Mutations in a nanobody directed against IraM

The target was the anti-adapter protein IraM from Atlantibacter.

Target sequence: MEWVVEKQLVCPSTGTFFALVTSAKNLKLILWYKGSYFIRAGNILNTGYFGISINGRARNIEIIHAFPFNPGLWNTFKSAVCCPGNDALLSCECTRAESCLFKICPYGIRPLE

Starting nanobody, numbered sequentially along the chain: QVQLQESGGGLVQAGGSLRLSCAASGRTSSIDDTGWFRQAPGKEREFVAAVDISNGSPYNADSVKGRFTISRDNAKNTVSLQMNSLKPEDTAVYYCAANIFYYTTFSWTIYWGQGTQVTVSS

Predicted starting complex, target first:
Amino acid sequence: MEWVVEKQLVCPSTGTFFALVTSAKNLKLILWYKGSYFIRAGNILNTGYFGISINGRARNIEIIHAFPFNPGLWNTFKSAVCCPGNDALLSCECTRAESCLFKICPYGIRPLE
Amino acid sequence: QVQLQESGGGLVQAGGSLRLSCAASGRTSSIDDTGWFRQAPGKEREFVAAVDISNGSPYNADSVKGRFTISRDNAKNTVSLQMNSLKPEDTAVYYCAANIFYYTTFSWTIYWGQGTQVTVSS
């Protein structure tokens, strides 16, 4: 089954991600996941052949949970995760290394130490 | 709720060919993919090939690309693996597997066959 990624969130405090995905059948999910690959808007996720691929390449990601999409739920996650890369209009300060579990910023906003 | 039966295994000389078949029965209308895994003695079970049941699109592991061809016959609820240019390292028990994806939980249920032995002699 093919899914188009519409939006993404980085959760610095847990080192995890959220992705808003939509199928051709207009099914919308919020995926909470971890792994080495940052899934972004415009990516094509495929849930076939006994695995998950992103833009035609197999990726090692672990789905923690899948939520039915609800705009209120998405906005709740967005407000709670508090990363400036998630929304350029947020006034939330970037979490520092002891508050952010990502050594390399997924958005590339925080410079390497 | 899904039963899988493999057939077509056996002994073949290197460079030879075999065709494996997998017959599905039970609640087969929910199957998203059917494919093959193999397990050599002392090794972990590895993916070989799969086919999307709805559209017939195949996907092969790199180790068998160009040598193995997976296909479906939906009229008979069967999936076949044509294995050409067989090598001794292809020796394994081959398992048919059927995959049902549940989008509400973003999770899979996998049904396994009993396995069929393929032995490639030099």
């Amino acid at each position: 089954m093919e899914w188009v990624v519409e939006k993404q969130l980085v959760c610095p405090s847990t080192g995890t991600f959220f992705a808003l995905v939509t199928s051709a059948k207009n099914l919308k999910l919020i995926l909470w996941y971890k792994g080495s690959y940052f899934i972004r808007a415009g990516n094509i996720l495929n849930t076939g052949y006994f695995g998950i691929s992103i833009n035609g390449r197999a990726r090692n990601i672990e789905i923690i949970h899948a939520f039915p999409f609800n705009p209120g739920l998405w906005n709740t996650f967005k407000s709670a995760v508090c990363c400036p890369g998630n929304d350029a209009l947020l006034s939330c300060e970037c979490t520092r290394a002891e508050s952010c579990l990502f050594k390399i910023c997924p958005y590339g906003i925080r410079p390497l130490e | 709720q899904v039963q899988l039966q493999e057939s077509g295994g056996g002994l073949v000389q290197a460079g030879g060919s075999l065709r494996l078949s997998c017959a599905a029965s039970g609640r087969t209308s929910s199957i998203d993919d059917t494919g093959w895994f193999r397990q050599a003695p002392g090794k972990e079970r590895e993916f070989v090939a799969a086919v999307d049941i709805s559209n017939g699109s195949p996907y092969n592991a790199d180790s068998v690309k160009g040598r193995f061809t997976i296909s479906r016959d939906n009229a008979k609820n069967t999936v076949s693996l044509q294995m050409n240019s067989l090598k001794p390292e292809d020796t394994a028990v081959y398992y048919c597997a059927a995959n049902i994806f549940y989008y509400t939980t973003f999770s899979w249920t996998i049904y396994w066959g009993q396995g069929t032995q393929v032995t490639v002699s030099s």

All structures and effects on binding described here were computed rather than measured.

The first candidate combined V51I, D52Y and F106Y, and the predicted change in binding was a large decrease. In the starting nanobody, which served as the working design, Asp52 of CDR2 rested against target Tyr49 and Val51 only grazed it. Phe106 of CDR3 lay on a largely hydrophobic strand surface formed by target Trp3, Leu29, Leu31, Thr47, Ile52 and Ile63. The variant could not be placed reliably on the target. A hydroxyl at position 106 may suit that surface poorly, although crowding by the new Tyr52 was also possible.

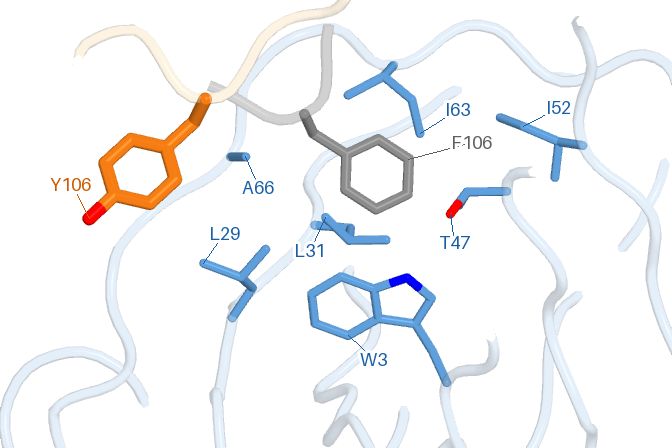
F106Y overlaid on the earlier pose, with the old side chain in gray, the new one in orange and target residues, including Trp3, Leu29, Leu31 and Ile63, in blue. The close-ups each come from a single predicted structure, whose polar contacts are dashed; the text goes by what most predictions agree on, which may be fewer bonds.

With S57H, A98V and Y103L, the predicted bond with the target was much weaker than in the working design. Ser57 of CDR2 had hydrogen-bonded through its backbone to target Tyr49. In CDR3, Ala98 had brushed target Phe50, and Tyr103 had leaned on target Trp3 and Leu27. No dependable model of the complex emerged, so the loss could not be assigned to any one mutation.

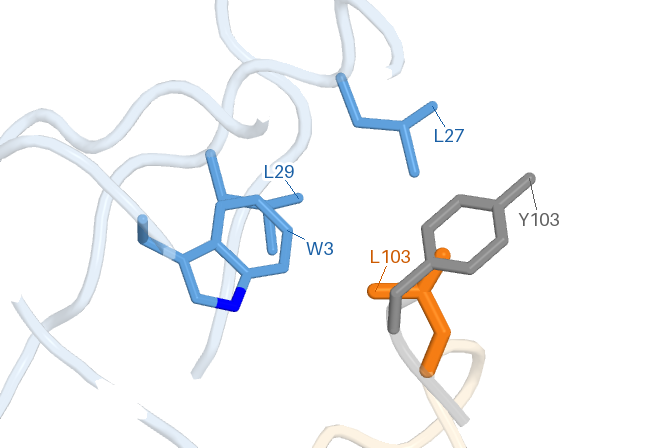
Y103L beside target Trp3, Leu27 and Leu29.

In terms of binding, Y103M, T104K and F106V presumably made the nanobody far inferior to the working design. All three lay in CDR3, where Tyr103 and Phe106 shared target Trp3 and Thr104 just reached target Ala66. The position of this variant was uncertain. Valine is hydrophobic but probably too short to cover the surface that Phe106 spanned, though it was not tested separately.

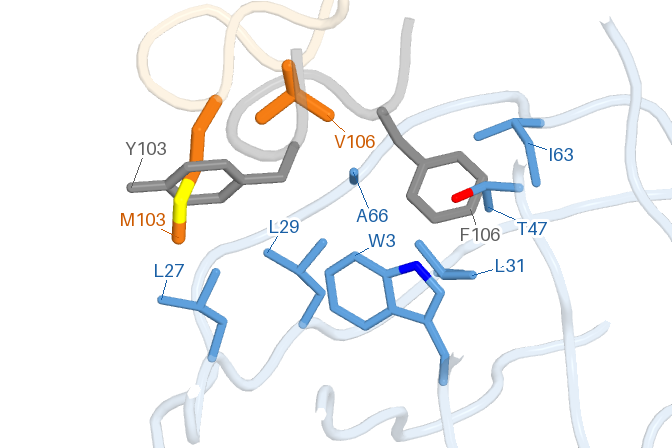
F106V and Y103M overlaid on the earlier pose, near target Trp3, Leu27, Leu29 and Leu31.

In the D33N candidate, predicted recognition of the target was much poorer. Asp33 of CDR1 had sat against target Gly48 and Phe50 and formed a hydrogen bond with the backbone of target Tyr49. With asparagine, no credible binding arrangement was found. Because the two side chains are nearly the same size, the result suggested a need for the carboxylate itself, whose oxygens both accept hydrogen bonds and whose charge strengthens them.

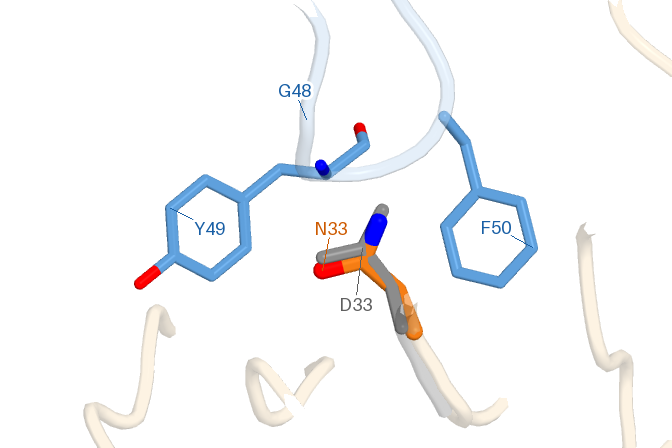
D33N beside target Gly48, Tyr49 and Phe50.

For A98P, essentially no change in binding was predicted, although the nanobody shifted on the target. The light contact at position 98 moved from target Phe50 to Tyr49. Binder Asp33 lost its contact with target Gly48 and its hydrogen bond to the Tyr49 backbone, while the backbone of binder Gly35 gained a bond to Tyr49. Framework Phe37 switched from target Phe50 to Tyr49, and framework Phe47 took up Phe50. These gains and losses apparently cancelled, and the mutation was not kept.

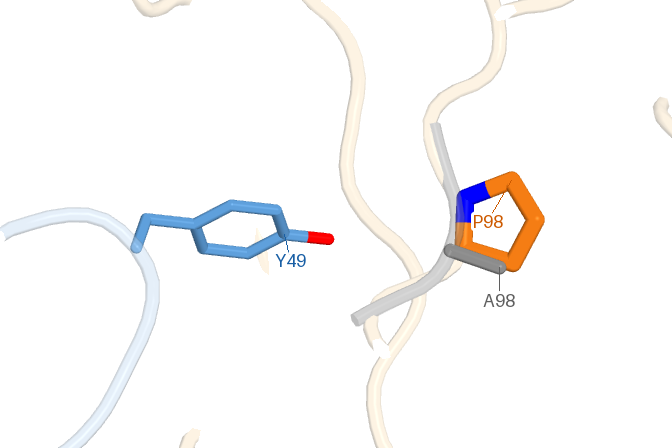
A98P near target Tyr49, with the old binder overlaid on the new pose.

In the T104R candidate, the computed bond with the target was stronger than in the working design. Where Thr104 had skimmed target Ala66, the longer arginine lightly touched target Leu27 and Leu29, and binder Phe101 gained a contact with target Met1. The aliphatic stem of arginine can lie along leucines while its charged tip stays in water, which may have helped, but such light contacts explained the gain only in part. This candidate became the working design.

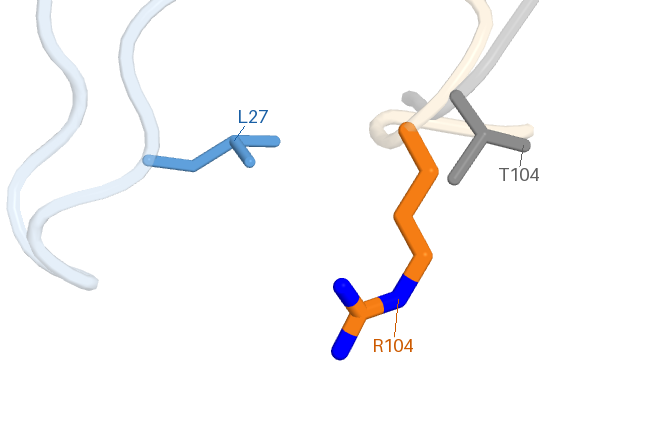
T104R beside target Leu27.

F101Y was expected to leave the nanobody far inferior to the working design as a binder. Phe101 of CDR3 had lain against target Met1, Trp3 and Thr47, of which tyrosine retained only Thr47. Binder Tyr103 also lost target Leu27, and binder Trp108 lost target Thr47. The added hydroxyl probably lacked room or a polar partner there, displacing the ring and disturbing the rest of the loop.

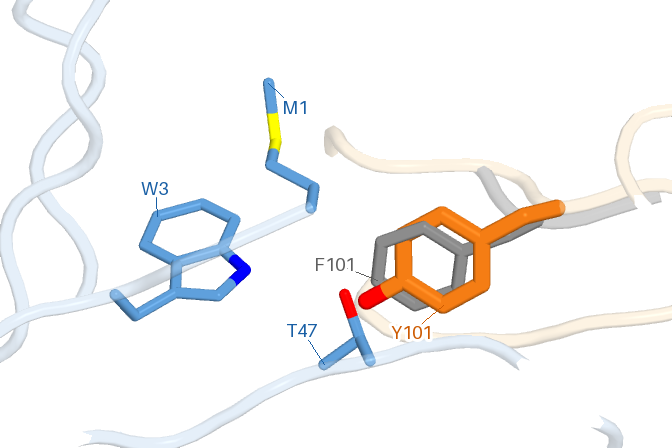
F101Y with target Met1, Trp3 and Thr47.

With N99H, modelled recognition of the target was far poorer. Asn99 of CDR3 had pressed against target Phe50, and the histidine variant gave no trustworthy pose. Binder Asp33, Phe37, Ala50, Ala97 and Ile110 also surrounded that ring, so the bulkier imidazole may not have fitted.

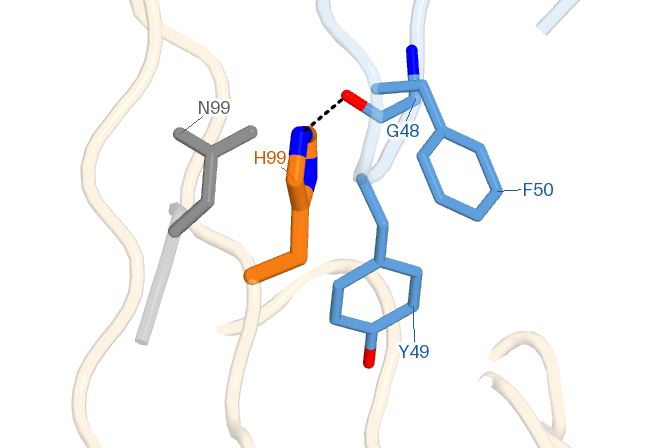
N99H next to target Gly48, Tyr49 and Phe50.

The predicted change in binding for N99D was negligible. Aspartate preserved the contact with target Phe50 and added a hydrogen bond to its backbone. Its close resemblance to asparagine in shape probably explained why it was tolerated where histidine was not, while the cost of removing a charge from water may have offset the new bond. The working design retained Asn99.

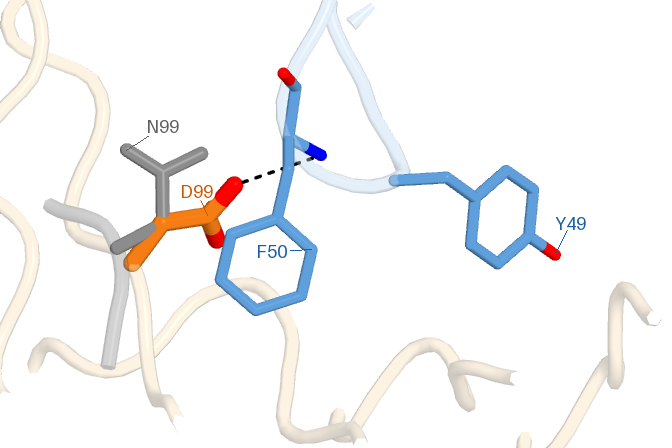
N99D next to target Tyr49 and Phe50.

In the candidate carrying T34Q, A50K and Y59R, the modelled bond with the target was much weaker than in the working design. Thr34 of CDR1 had grazed target Phe50, while in CDR2 Ala50 had fitted against target Tyr49 and Phe50, and Tyr59 against Tyr49. The pose shifted, leaving Gln34 and Lys50 in marginal contact with target Tyr49 and Arg59 without a steady partner. Binder Phe37 and Ala97 now met Tyr49, but binder Asp52 lost it. Binder Asp33 left target Gly48 and traded its bond to the Tyr49 backbone for another to the same residue. Long, charged side chains plausibly made a poor lining for the two target rings, although the mutations could not be judged separately.

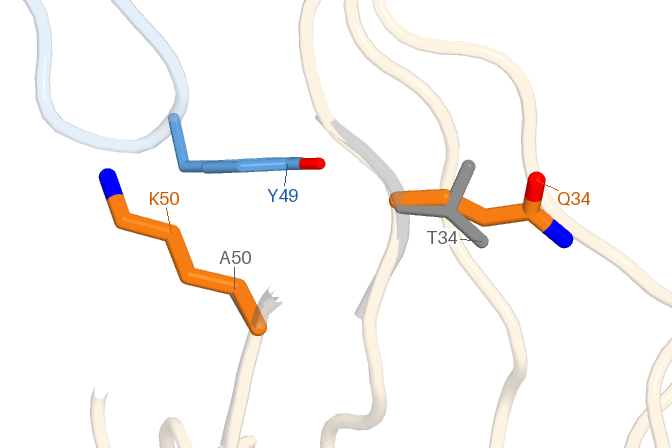
A50K and T34Q near target Tyr49, with the old binder overlaid on the new pose.

As a binder, the candidate with S57M, N99F and F101L was presumably far inferior to the working design. Ser57 had bonded to target Tyr49, Asn99 had adjoined target Phe50, and Phe101 had covered target Met1, Trp3 and Thr47. No reliable complex was obtained. A ring at position 99 may have caused crowding, as inferred for histidine, but the other mutations could also have contributed.

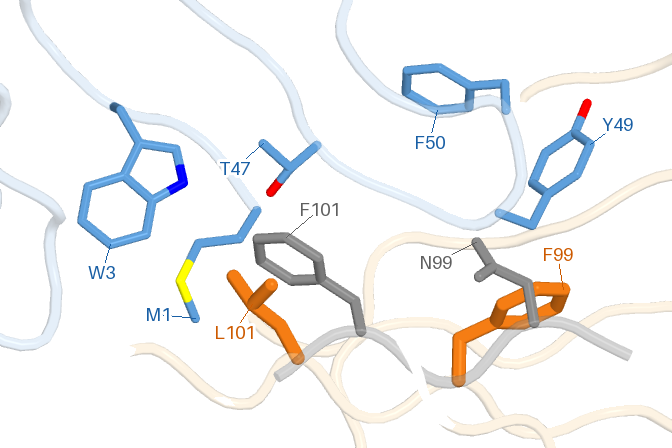
F101L and N99F with target Met1, Trp3, Thr47, Tyr49 and Phe50.

In the W108Y candidate, predicted recognition was poorer. Trp108 of CDR3 had rested on target Thr47 and Ile52. Tyrosine instead lay against target Phe50 and Gly51 and hydrogen-bonded to the Phe50 backbone, while binder Phe101 and Tyr103 both lost target Met1. The new bond apparently did not repay the loss of the broad indole's contacts and the loosening elsewhere in CDR3.

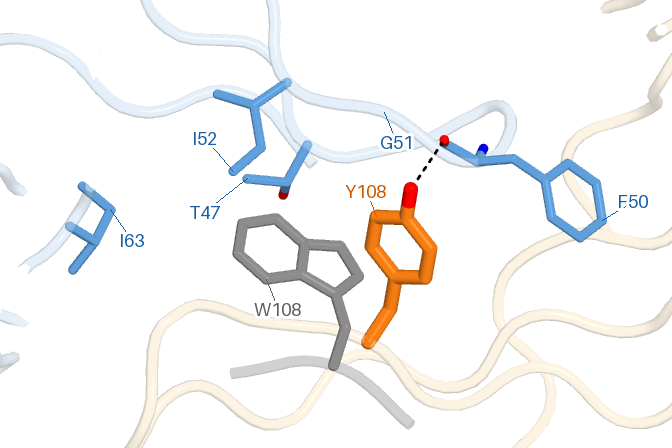
W108Y with target Thr47, Phe50, Gly51 and Ile52.

For A50N, F101Y and F106N together, a large decrease in binding was computed, and the nanobody adopted a different pose. Asn50 only brushed target Arg40, Gly42 and Asn43, in place of the Tyr49 and Phe50 contacts made by alanine. Tyr101 had no stable contact, and Asn106 merely grazed target Ser36, having left the hydrophobic strand surface. F101Y had already been unfavorable alone, and two further polar replacements probably left little to hold the original arrangement.

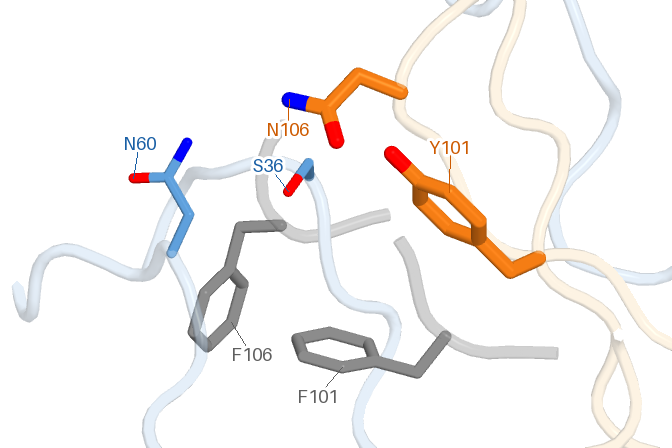
F106N and F101Y with target Ser36 and Asn60, the old binder overlaid on the new pose.

With S57D, the bond with the target was predicted to be about as strong as in the working design. The hydrogen bond from position 57 to target Tyr49 persisted, as might be expected of an interaction made by the binder's backbone. The added charge brought no evident benefit, and the mutation was not carried forward.

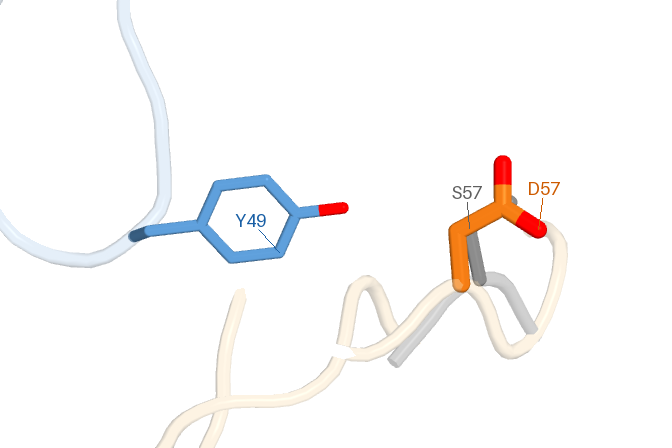
S57D beside target Tyr49.

P58K, N99D and Y103F were predicted to make the nanobody a far inferior binder to the working design. Pro58 of CDR2 had lightly touched target Tyr49, Asn99 had met target Phe50, and Tyr103 had lain along target Met1, Trp3, Lys25 and Leu27. The variant could not be positioned with confidence. Since N99D was neutral alone, the loss more likely arose from removing the rigid proline, from removing the tyrosine hydroxyl, or from the combination.

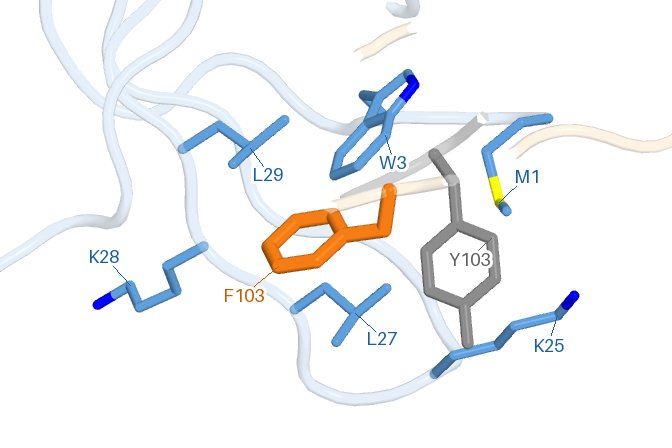
Y103F with target Met1, Trp3, Lys25 and Leu27.

In the candidate with D52T, S57I and Y103P, predicted recognition of the target was far better. Thr52 kept the contact that aspartate had made with target Tyr49, and Ile57 kept the backbone hydrogen bond to it. Pro103 held target Met1 and Trp3 but gave up Lys25 and Leu27, so the contacts alone did not explain the gain. Proline may have stiffened CDR3 in a suitable shape, or the less polar CDR2 may have suited the target's tyrosine ring. No mutation could be credited individually, and all three entered the working design.

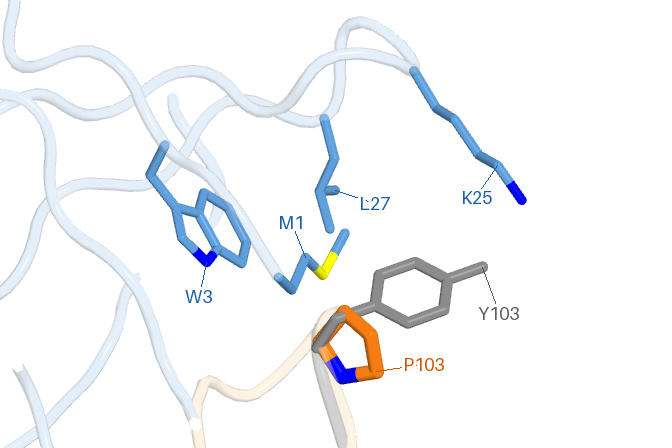
Y103P with target Met1, Trp3, Lys25 and Leu27.

The predicted effect of A50S, I57W and N99S was a large decrease in binding. Ala50 had contacted target Tyr49 and Phe50, Ile57 had bonded to Tyr49, and Asn99 had lain against Phe50. No convincing pose remained. The mutations added polarity, added bulk and shortened a side chain, respectively, and any of these might have disturbed the fit around the two rings.

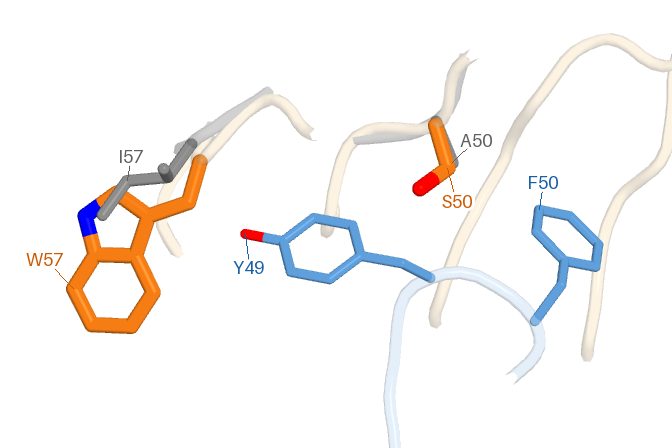
I57W and A50S overlaid on the earlier pose, near target Tyr49 and Phe50.

The best design overall therefore carried D52T, S57I, Y103P and T104R. It was predicted to bind far better than the starting nanobody, and its interface was modelled with confidence.

Final sequence: QVQLQESGGGLVQAGGSLRLSCAASGRTSSIDDTGWFRQAPGKEREFVAAVTISNGIPYNADSVKGRFTISRDNAKNTVSLQMNSLKPEDTAVYYCAANIFYPRTFSWTIYWGQGTQVTVSS

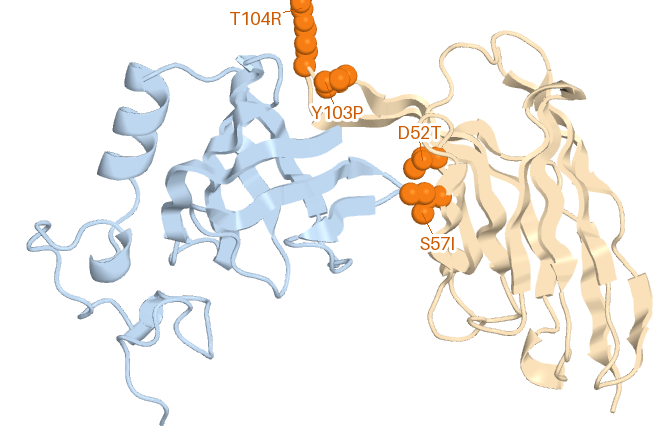
The final complex, with the target in pale blue, the binder in pale orange and the side chains that differ from the start as orange spheres.

Taken together, the predictions favored a binder that engaged two parts of IraM. The first was the loop bearing target Tyr49 and Phe50, held by binder Asp33, Phe37, Ala50, Thr52, Ile57, Tyr59, Ala97, Asn99 and Ile110. Here they favored a carboxylate at position 33 and a compact asparagine or aspartate at 99, and disfavored asparagine at 33 and histidine at 99. Position 57 maintained its backbone bond as serine, aspartate or isoleucine. Every candidate that replaced the small, nonpolar Ala50 fared much worse, although each carried other mutations.

The second part was the hydrophobic strand surface around target Trp3, covered by CDR3. There the predictions favored phenylalanine at binder position 101 and tryptophan at 108, with tyrosine to be avoided at both. They also supported keeping Phe106, the most extensive contact, though its polar and smaller replacements were tested only in combination. Arginine was favored at 104, where it lay against target Leu27 in the final model, and proline at 103 in the company of Thr52 and Ile57. An extra hydrogen bond brought no predicted gain at either 99 or 108, which suggested that close fit and nonpolar coverage mattered more than added polar contacts.